Researcher: The target is a YlxR domain-containing protein, with this sequence: MMRKIPERTCVVCRQAKPKKELIRVVRNNEGNVCIDPTGKAAGRGAYICANIQCISKAHKSRALDRALKVKVEDSVYEDLEKYSNTEVIADGKK

The starting nanobody, numbered sequentially along its chain, is: QVQLQESGGGSVQAGGSLRLSCVASGSTSSILFMDWYRQAPGKQRELVAGIFRSGGTLYGDFVKGRFTISRDNAKNTVYLQMDSLKPEDTAVYYCAARARVSSTSRRDYWGHGTQVTVSS

Predicted complex (target, then binder):
């Protein structure tokens, strides 16, 4: 099989995983940070596992602040928690 | 569930401005994130901008400060202010929402799209 899903490394557990198992967090040129459910937003990205264990550790240790070299607001960590442990349901159209 | 209605599209000359609106209805408290995409004929759909309920914003690479996304929580409406428009911004602009539908599931919802045409 020639196809391979791109992998990225989680900033908390340091394991390489398929991108679909990770959530991208992006810092733009103005230093603002937001989670990026699209994977396409402009800016410097860091990746974290889409599970509560890694996200909770990141919040406590400020792992994203270190990875992105900027203060990350608590609301960003809270948004990550809301996205954790969920899968997108296809609506079946098209 | 969630329904999305775009408005504000139209024709403008290069250098002009437009403001798009996307009104959400239905189970709007479940919405985590709303975004705008665009698609020109023969091209892939691409991210324009997105905004979280918490207010965090993100933008696609091509935007380069020309567009601004904002929201009015009281009206369940997201806006896309498009300034310094160029002919290459001509496309159908789609609103989308990502909503939590259970403790383990999310669903994407899409609007019908609104046409933006920029003449040289």
């Amino acid at each position: 099989m020639m196809r391979k899903i791109p992998e990225r490394t989680c900033v908390v557990c340091r394991q390489a995983k398929p991108k679909k198992e990770l959530i991208r967090v992006v810092r733009n040129n103005e230093g603002n940070v937001c989670i990026d459910p699209t994977g396409k937003a402009a800016g410097r990205g860091a990746y974290i596992c889409a599970n509560i264990q890694c996200i909770s550790k990141a919040h406590k240790s400020r792992a994203l602040d270190r990875a992105l070299k900027v203060k990350v607001e608590d609301s960003v960590y809270e948004d990550l928690e809301k996205y954790s442990n969920t899968e997108v349901i296809a609506d079946g159209k098209k | 569930q969630v329904q999305l209605q775009e408005s504000g599209g139209g024709s403008v000359q290069a250098g002009g401005s437009l403001r798009l609106s996307c009104v959400a209805s239905g189970s709007t408290s479940s919405i985590l994130f709303m975004d705008w995409y665009r698609q020109a004929p023969g091209k892939q759909r691409e991210l324009v901008a997105g905004i979280f309920r918490s207010g965090g914003t993100l933008y696609g690479d091509f935007v380069k400060g020309r567009f601004t996304i904002s929201r009015d929580n009281a009206k369940n409406t997201v806006y896309l202010q498009m300034d310094s428009l160029k002919p290459e911004d001509t496309a159908v602009y789609y609103c989308a929402a990502r909503a939590r539908v259970s403790s383990t599931s999310r669903r994407d919802y899409w609007g019908h799209g609104t046409q933006v045409t920029v003449s040289s």

Modeller: All the structures and binding changes here are computed predictions, not laboratory measurements.

Researcher: What does Arg98His in the binder's CDR3 do?

Modeller: Arg98 rests against target Pro37 and hydrogen bonds to its backbone. With histidine, the design is predicted to bind worse. The model cannot place it with confidence, perhaps because the shorter side chain lacks arginine's reach. The starting design remains the baseline.

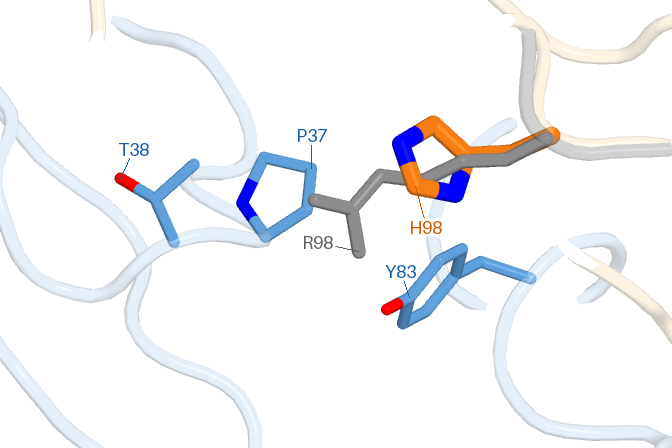
Arg98His near target Pro37, Thr38 and Tyr83, with the old side chain gray, the new one orange and target residues blue. These views use one predicted model apiece and draw its polar contacts as dashes; the text counts only contacts that most of the models share.

Researcher: And Gly56Asn, in CDR2?

Modeller: Gly56 only grazes target Cys34. This design is far more likely to bind, by the model, and becomes the baseline. Asparagine lies against Cys34 and hydrogen bonds to Ser75 and Asp79 on a target helix, probably supplying a polar anchor that glycine cannot. Contact with target Tyr83 also passes from binder Phe52 to Arg98.

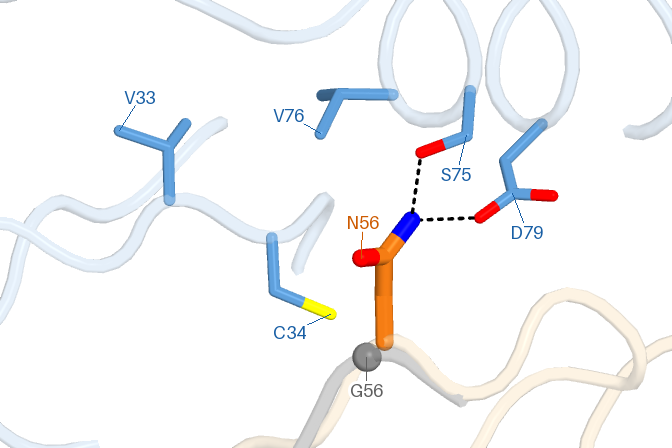
Gly56Asn with target Cys34, Ser75 and Asp79.

Researcher: What about Arg100Pro, in CDR3?

Modeller: Arg100 hydrogen bonds to the backbone of target Lys82. The replacement is predicted to be strongly deleterious. Proline touches target Tyr83 and Asn85, but the binder shifts, and its Tyr59 and Arg98 lose hydrogen bonds to the target backbone. Proline cannot donate a hydrogen bond, and its rigidity may distort the loop.

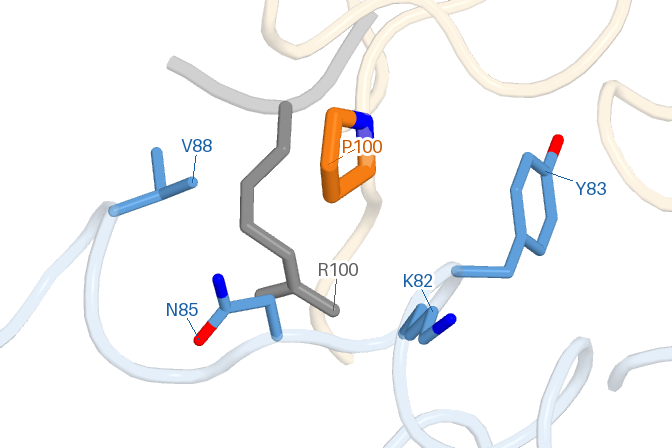
Arg100Pro near target Lys82, Tyr83 and Asn85, with the old binder overlaid on the new pose.

Researcher: How does Phe52Leu fare in CDR2?

Modeller: Phe52 sits against target Cys34, Ile35, Pro37 and Asp79. Leucine is predicted to bind much worse. The binder adopts a different pose, with Leu52 against target Asp79 and Lys82. Being hydrophobic seems insufficient here, and the broad, flat ring may be what fits the surface.

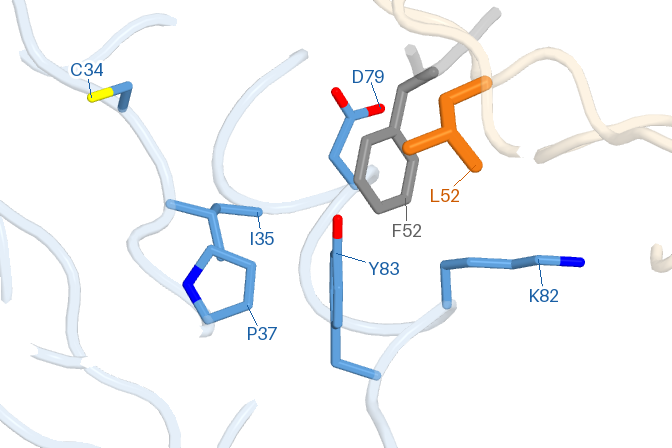
Phe52Leu among target Cys34, Ile35, Pro37, Asp79 and Lys82.

Researcher: What happens with Asp108Phe, in CDR3?

Modeller: Asp108 has only a faint contact with target Val88. By the model, this design is much less likely to bind. The ring meets target Glu87, but the pose moves: binder Thr104 loses its backbone pairing with Glu87, and Val101 and Ser105 leave target Ile89. The added bulk probably unseats CDR3.

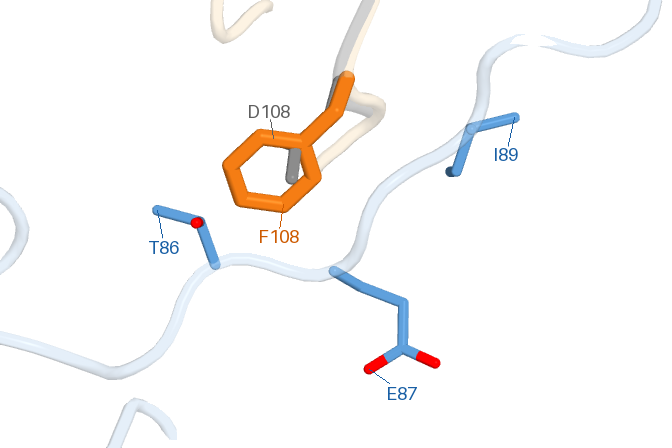
Asp108Phe near target Thr86, Glu87 and Ile89, with the old binder overlaid on the new pose.

Researcher: And Leu58Tyr, in CDR2?

Modeller: Leu58 contacts target Cys34, Asp36 and Ala41. Tyrosine is predicted to be beneficial and joins Asn56 in the baseline. The binder shifts, setting Tyr58 against target Pro37 and Tyr83. Binder Phe33 leaves Pro37 for target Lys82 and Tyr83, while binder Leu32 moves from Tyr83 to Lys82. Aromatic rings pack well against proline and each other, which may explain the gain, though the whole rearrangement could contribute.

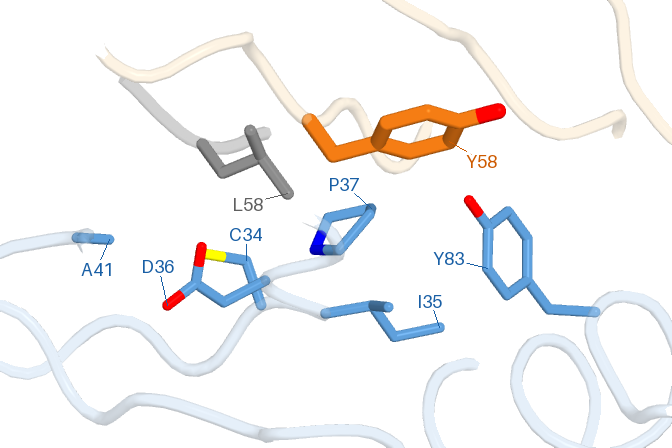
Leu58Tyr with target Cys34, Asp36, Pro37, Ala41 and Tyr83.

Researcher: What does Arg53Asn do in the same loop?

Modeller: Arg53 has no consistent contact with the target. The design is predicted to bind better, so Asn53 enters the baseline too. It hydrogen bonds to target Lys82, and binder Arg107 gains contact with target Ile89. A neutral amide plausibly suits a neighbouring lysine better than another positive charge does.

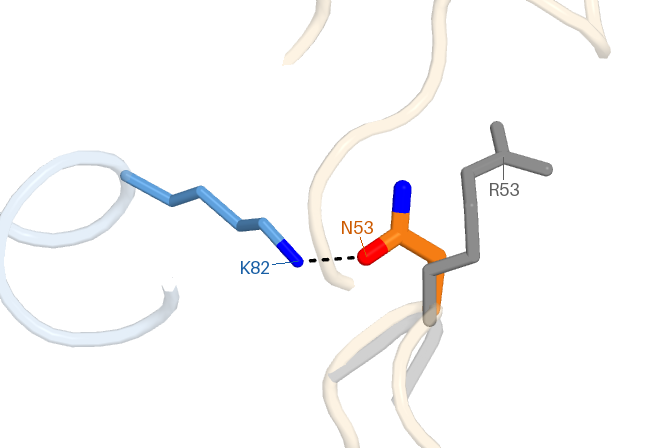
Arg53Asn beside target Lys82.

Researcher: How about Asp35Asn, in the binder's CDR1?

Modeller: In the current baseline, Asp35 forms a salt bridge with Lys94, the last residue of the target sequence. The model makes this design less likely to bind. Asn35 finds no lasting partner, and binder Arg107 loses its contacts with target Ile89 and Asp91. Since the side chains are similar in shape, the negative charge probably helps hold the target's tail.

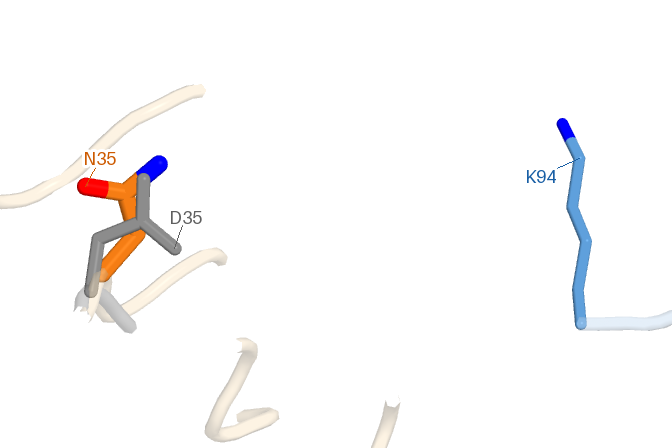
Asp35Asn beside target Lys94.

Researcher: What follows from Asn56Ser?

Modeller: Binder Asn56 hydrogen bonds to target Ser75 and Asp79. Predicted binding is worse with serine. It keeps the bond to Asp79 but not to Ser75, and binder Trp110 loses contact with target Lys94. Serine's short hydroxyl side chain seems unable to span the partners that the amide reaches.

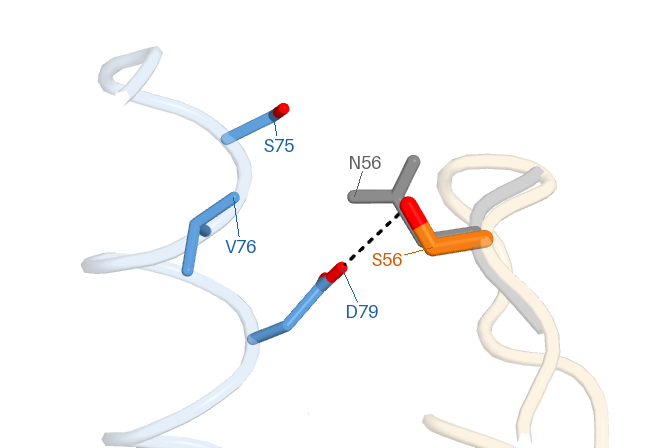
Asn56Ser with target Ser75, Val76 and Asp79.

Researcher: And Phe52Arg?

Modeller: Binder Phe52 now lies against target Ile35, Asp79, Lys82 and Tyr83. Arginine leaves the design far less likely to bind, by the model, and no reliable arrangement emerges. It could in principle pair with Asp79, but together with the leucine result, this suggests the site needs the aromatic ring's shape.

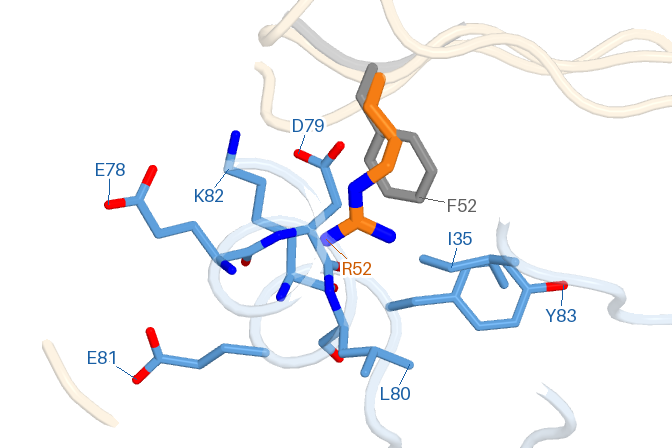
Phe52Arg overlaid on the baseline pose, near target Ile35, Asp79, Lys82 and Tyr83.

Researcher: What about Asn56Tyr?

Modeller: This replaces the binder amide that links target Ser75 and Asp79. The predicted effect is strongly deleterious, and the binder's placement becomes uncertain. Tyrosine can hydrogen bond, but its hydroxyl sits beyond a bulky ring. Glycine and serine may be too small for this spot, and tyrosine too large.

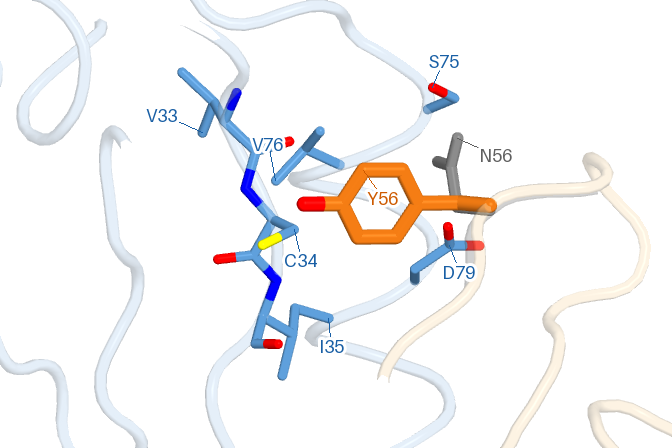
Asn56Tyr overlaid on the baseline pose, near target Cys34, Ser75 and Asp79.

Researcher: How does Ser54Asp do, in CDR2?

Modeller: Ser54 hydrogen bonds to target Asp79. With aspartate, the design is predicted to bind far worse, and the model settles on no dependable complex. A likely cause is that a hydrogen bond donor gives way to a negative charge facing another negative charge.

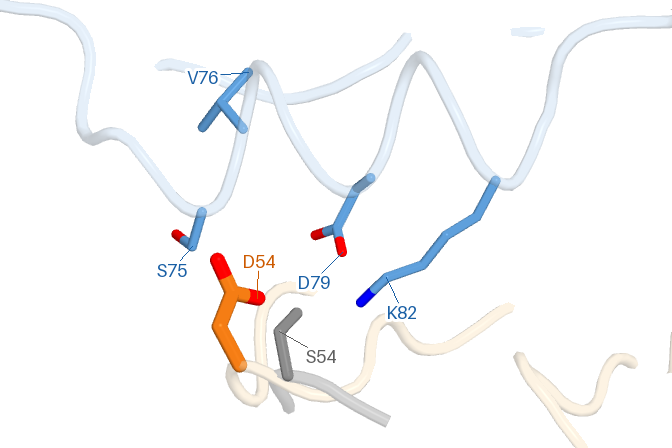
Ser54Asp overlaid on the baseline pose, near target Ser75, Asp79 and Lys82.

Researcher: And Arg107His, in CDR3?

Modeller: Arg107 leans on target Ile89 and forms a salt bridge with target Asp91. The replacement is predicted to be deleterious. Histidine still touches Ile89 and hydrogen bonds to its backbone and to Asp91, but the salt bridge is gone. Binder Ser105 and Arg106 gain contacts, while Arg98 loses its bonds to the backbone of target Tyr83 and Ser84. The new contacts apparently do not repay these losses.

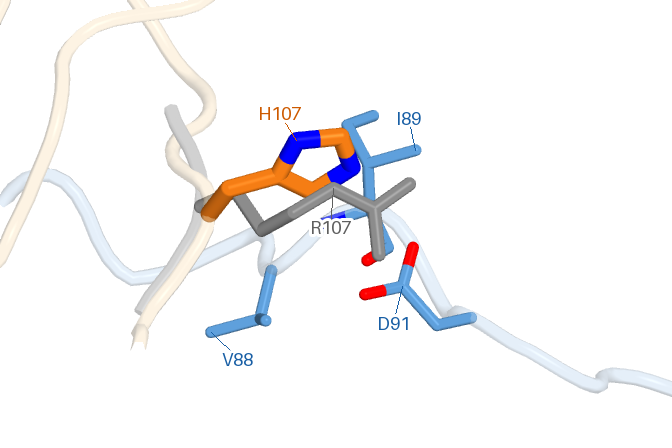
Arg107His with target Val88, Ile89 and Asp91.

Researcher: What does Arg98Glu do?

Modeller: Binder Arg98 now hydrogen bonds to the backbone of target Lys82, Tyr83 and Ser84, and rests on Val88. Glutamate is much less likely to bind, by the model. It merely brushes target Tyr83 and Lys94, and the pose shifts, taking binder Leu32 and Phe33 off Lys82. Backbone carbonyls at a helix end favor a positively charged donor, which glutamate probably cannot replace.

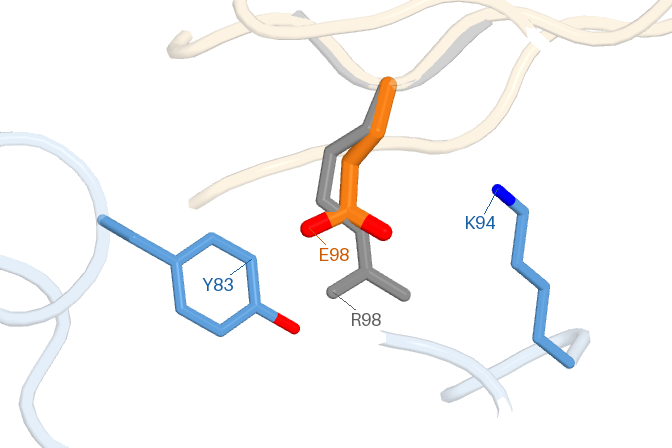
Arg98Glu near target Tyr83 and Lys94, with the old binder overlaid on the new pose.

Researcher: What about Ser54Lys?

Modeller: This exchanges the binder hydroxyl that bonds to target Asp79. Lysine is predicted to bind far worse, with no trustworthy placement on the target. Its charge complements Asp79, so charge alone cannot explain the results at this position. Both aspartate and lysine may be too large or too costly to bury where serine fits.

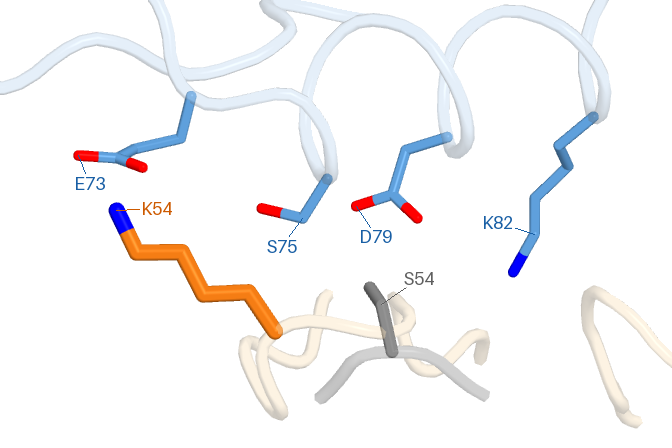
Ser54Lys overlaid on the baseline pose, near target Glu73, Asp79 and Lys82.

Researcher: And Arg106Met, in CDR3?

Modeller: Arg106 pairs its backbone with that of target Glu87 and Ile89, and touches Val88. The replacement is predicted to be neutral, and the baseline keeps arginine. Methionine preserves the pairing and contacts target Lys82, Glu87 and Val88, while binder Arg100 gains a salt bridge with Glu87. This position seems to work mainly through its backbone, so its charge is dispensable.

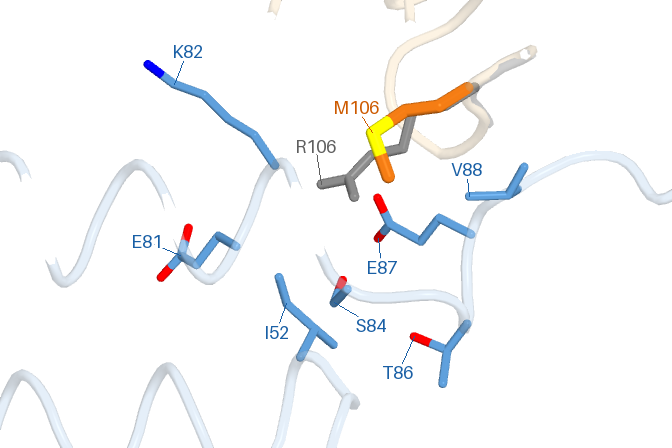
Arg106Met with target Lys82, Glu87 and Val88.

Researcher: How does Arg98Met fare?

Modeller: Here methionine replaces the binder side chain that bonds to the target backbone from Lys82 to Ser84 and touches Val88. Predicted binding is much worse. Met98 only skims Val88, binder Asn53 loses its bond to Lys82, and binder Trp110 leaves target Lys94. Methionine offers length without hydrogen bond donors. Along with histidine and glutamate, it suggests that this position needs both arginine's reach and its guanidinium group.

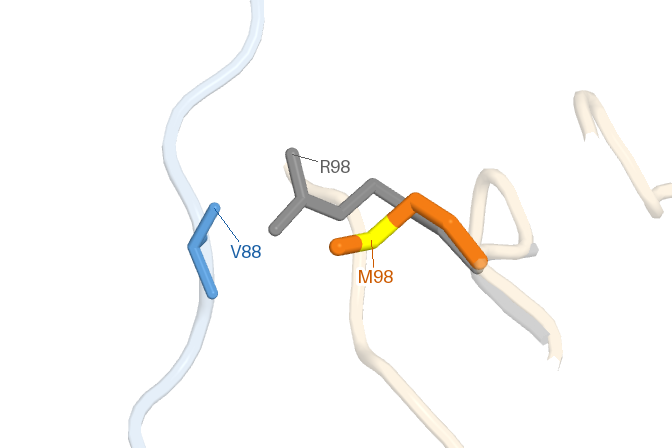
Arg98Met near target Val88, with the old binder overlaid on the new pose.

Researcher: Which design is best overall?

Modeller: The one carrying Arg53Asn, Gly56Asn and Leu58Tyr, all in CDR2. It is predicted to bind far better than the starting nanobody, and its modelled interface is confident.

Its sequence is: QVQLQESGGGSVQAGGSLRLSCVASGSTSSILFMDWYRQAPGKQRELVAGIFNSGNTYYGDFVKGRFTISRDNAKNTVYLQMDSLKPEDTAVYYCAARARVSSTSRRDYWGHGTQVTVSS

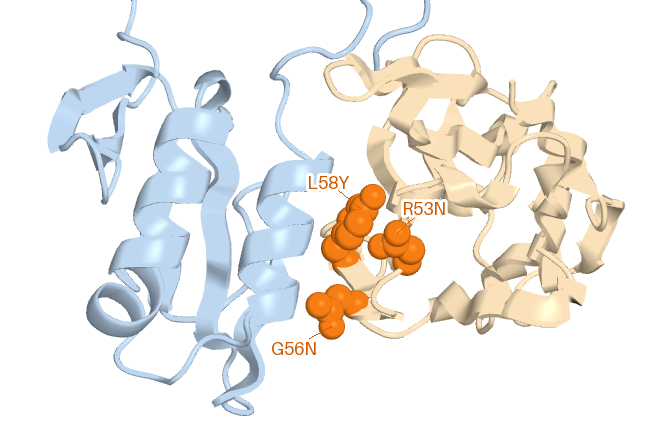
The whole final complex, with the target pale blue, the binder pale orange and the side chains that differ from the start as orange spheres.

Researcher: What does this target want from a binder?

Modeller: The predictions favor small, neutral polar side chains along the target helix that carries Ser75, Asp79 and Lys82. In the binder, that means Asn56 linking Ser75 and Asp79, Ser54 meeting Asp79, and Asn53 meeting Lys82. Beside them they favor aromatic rings, with binder Phe52 against target Ile35 and Tyr83, and binder Tyr58 against target Pro37 and Tyr83.

Further along, they favor arginine at binder position 98 for the backbone at the helix end. The target's tail is best matched by backbone pairing at binder position 106, where methionine does as well as arginine, and by complementary charges: binder Arg107 for target Asp91, and binder Asp35 for target Lys94.

The predictions argue against removing those charges, losing the ring at binder position 52, placing either charge at 54, or putting a smaller or much bulkier residue at 56. Proline at 100 and phenylalanine at 108, each modelled on an earlier baseline, also look best avoided, since both shift the binder and cost it existing contacts.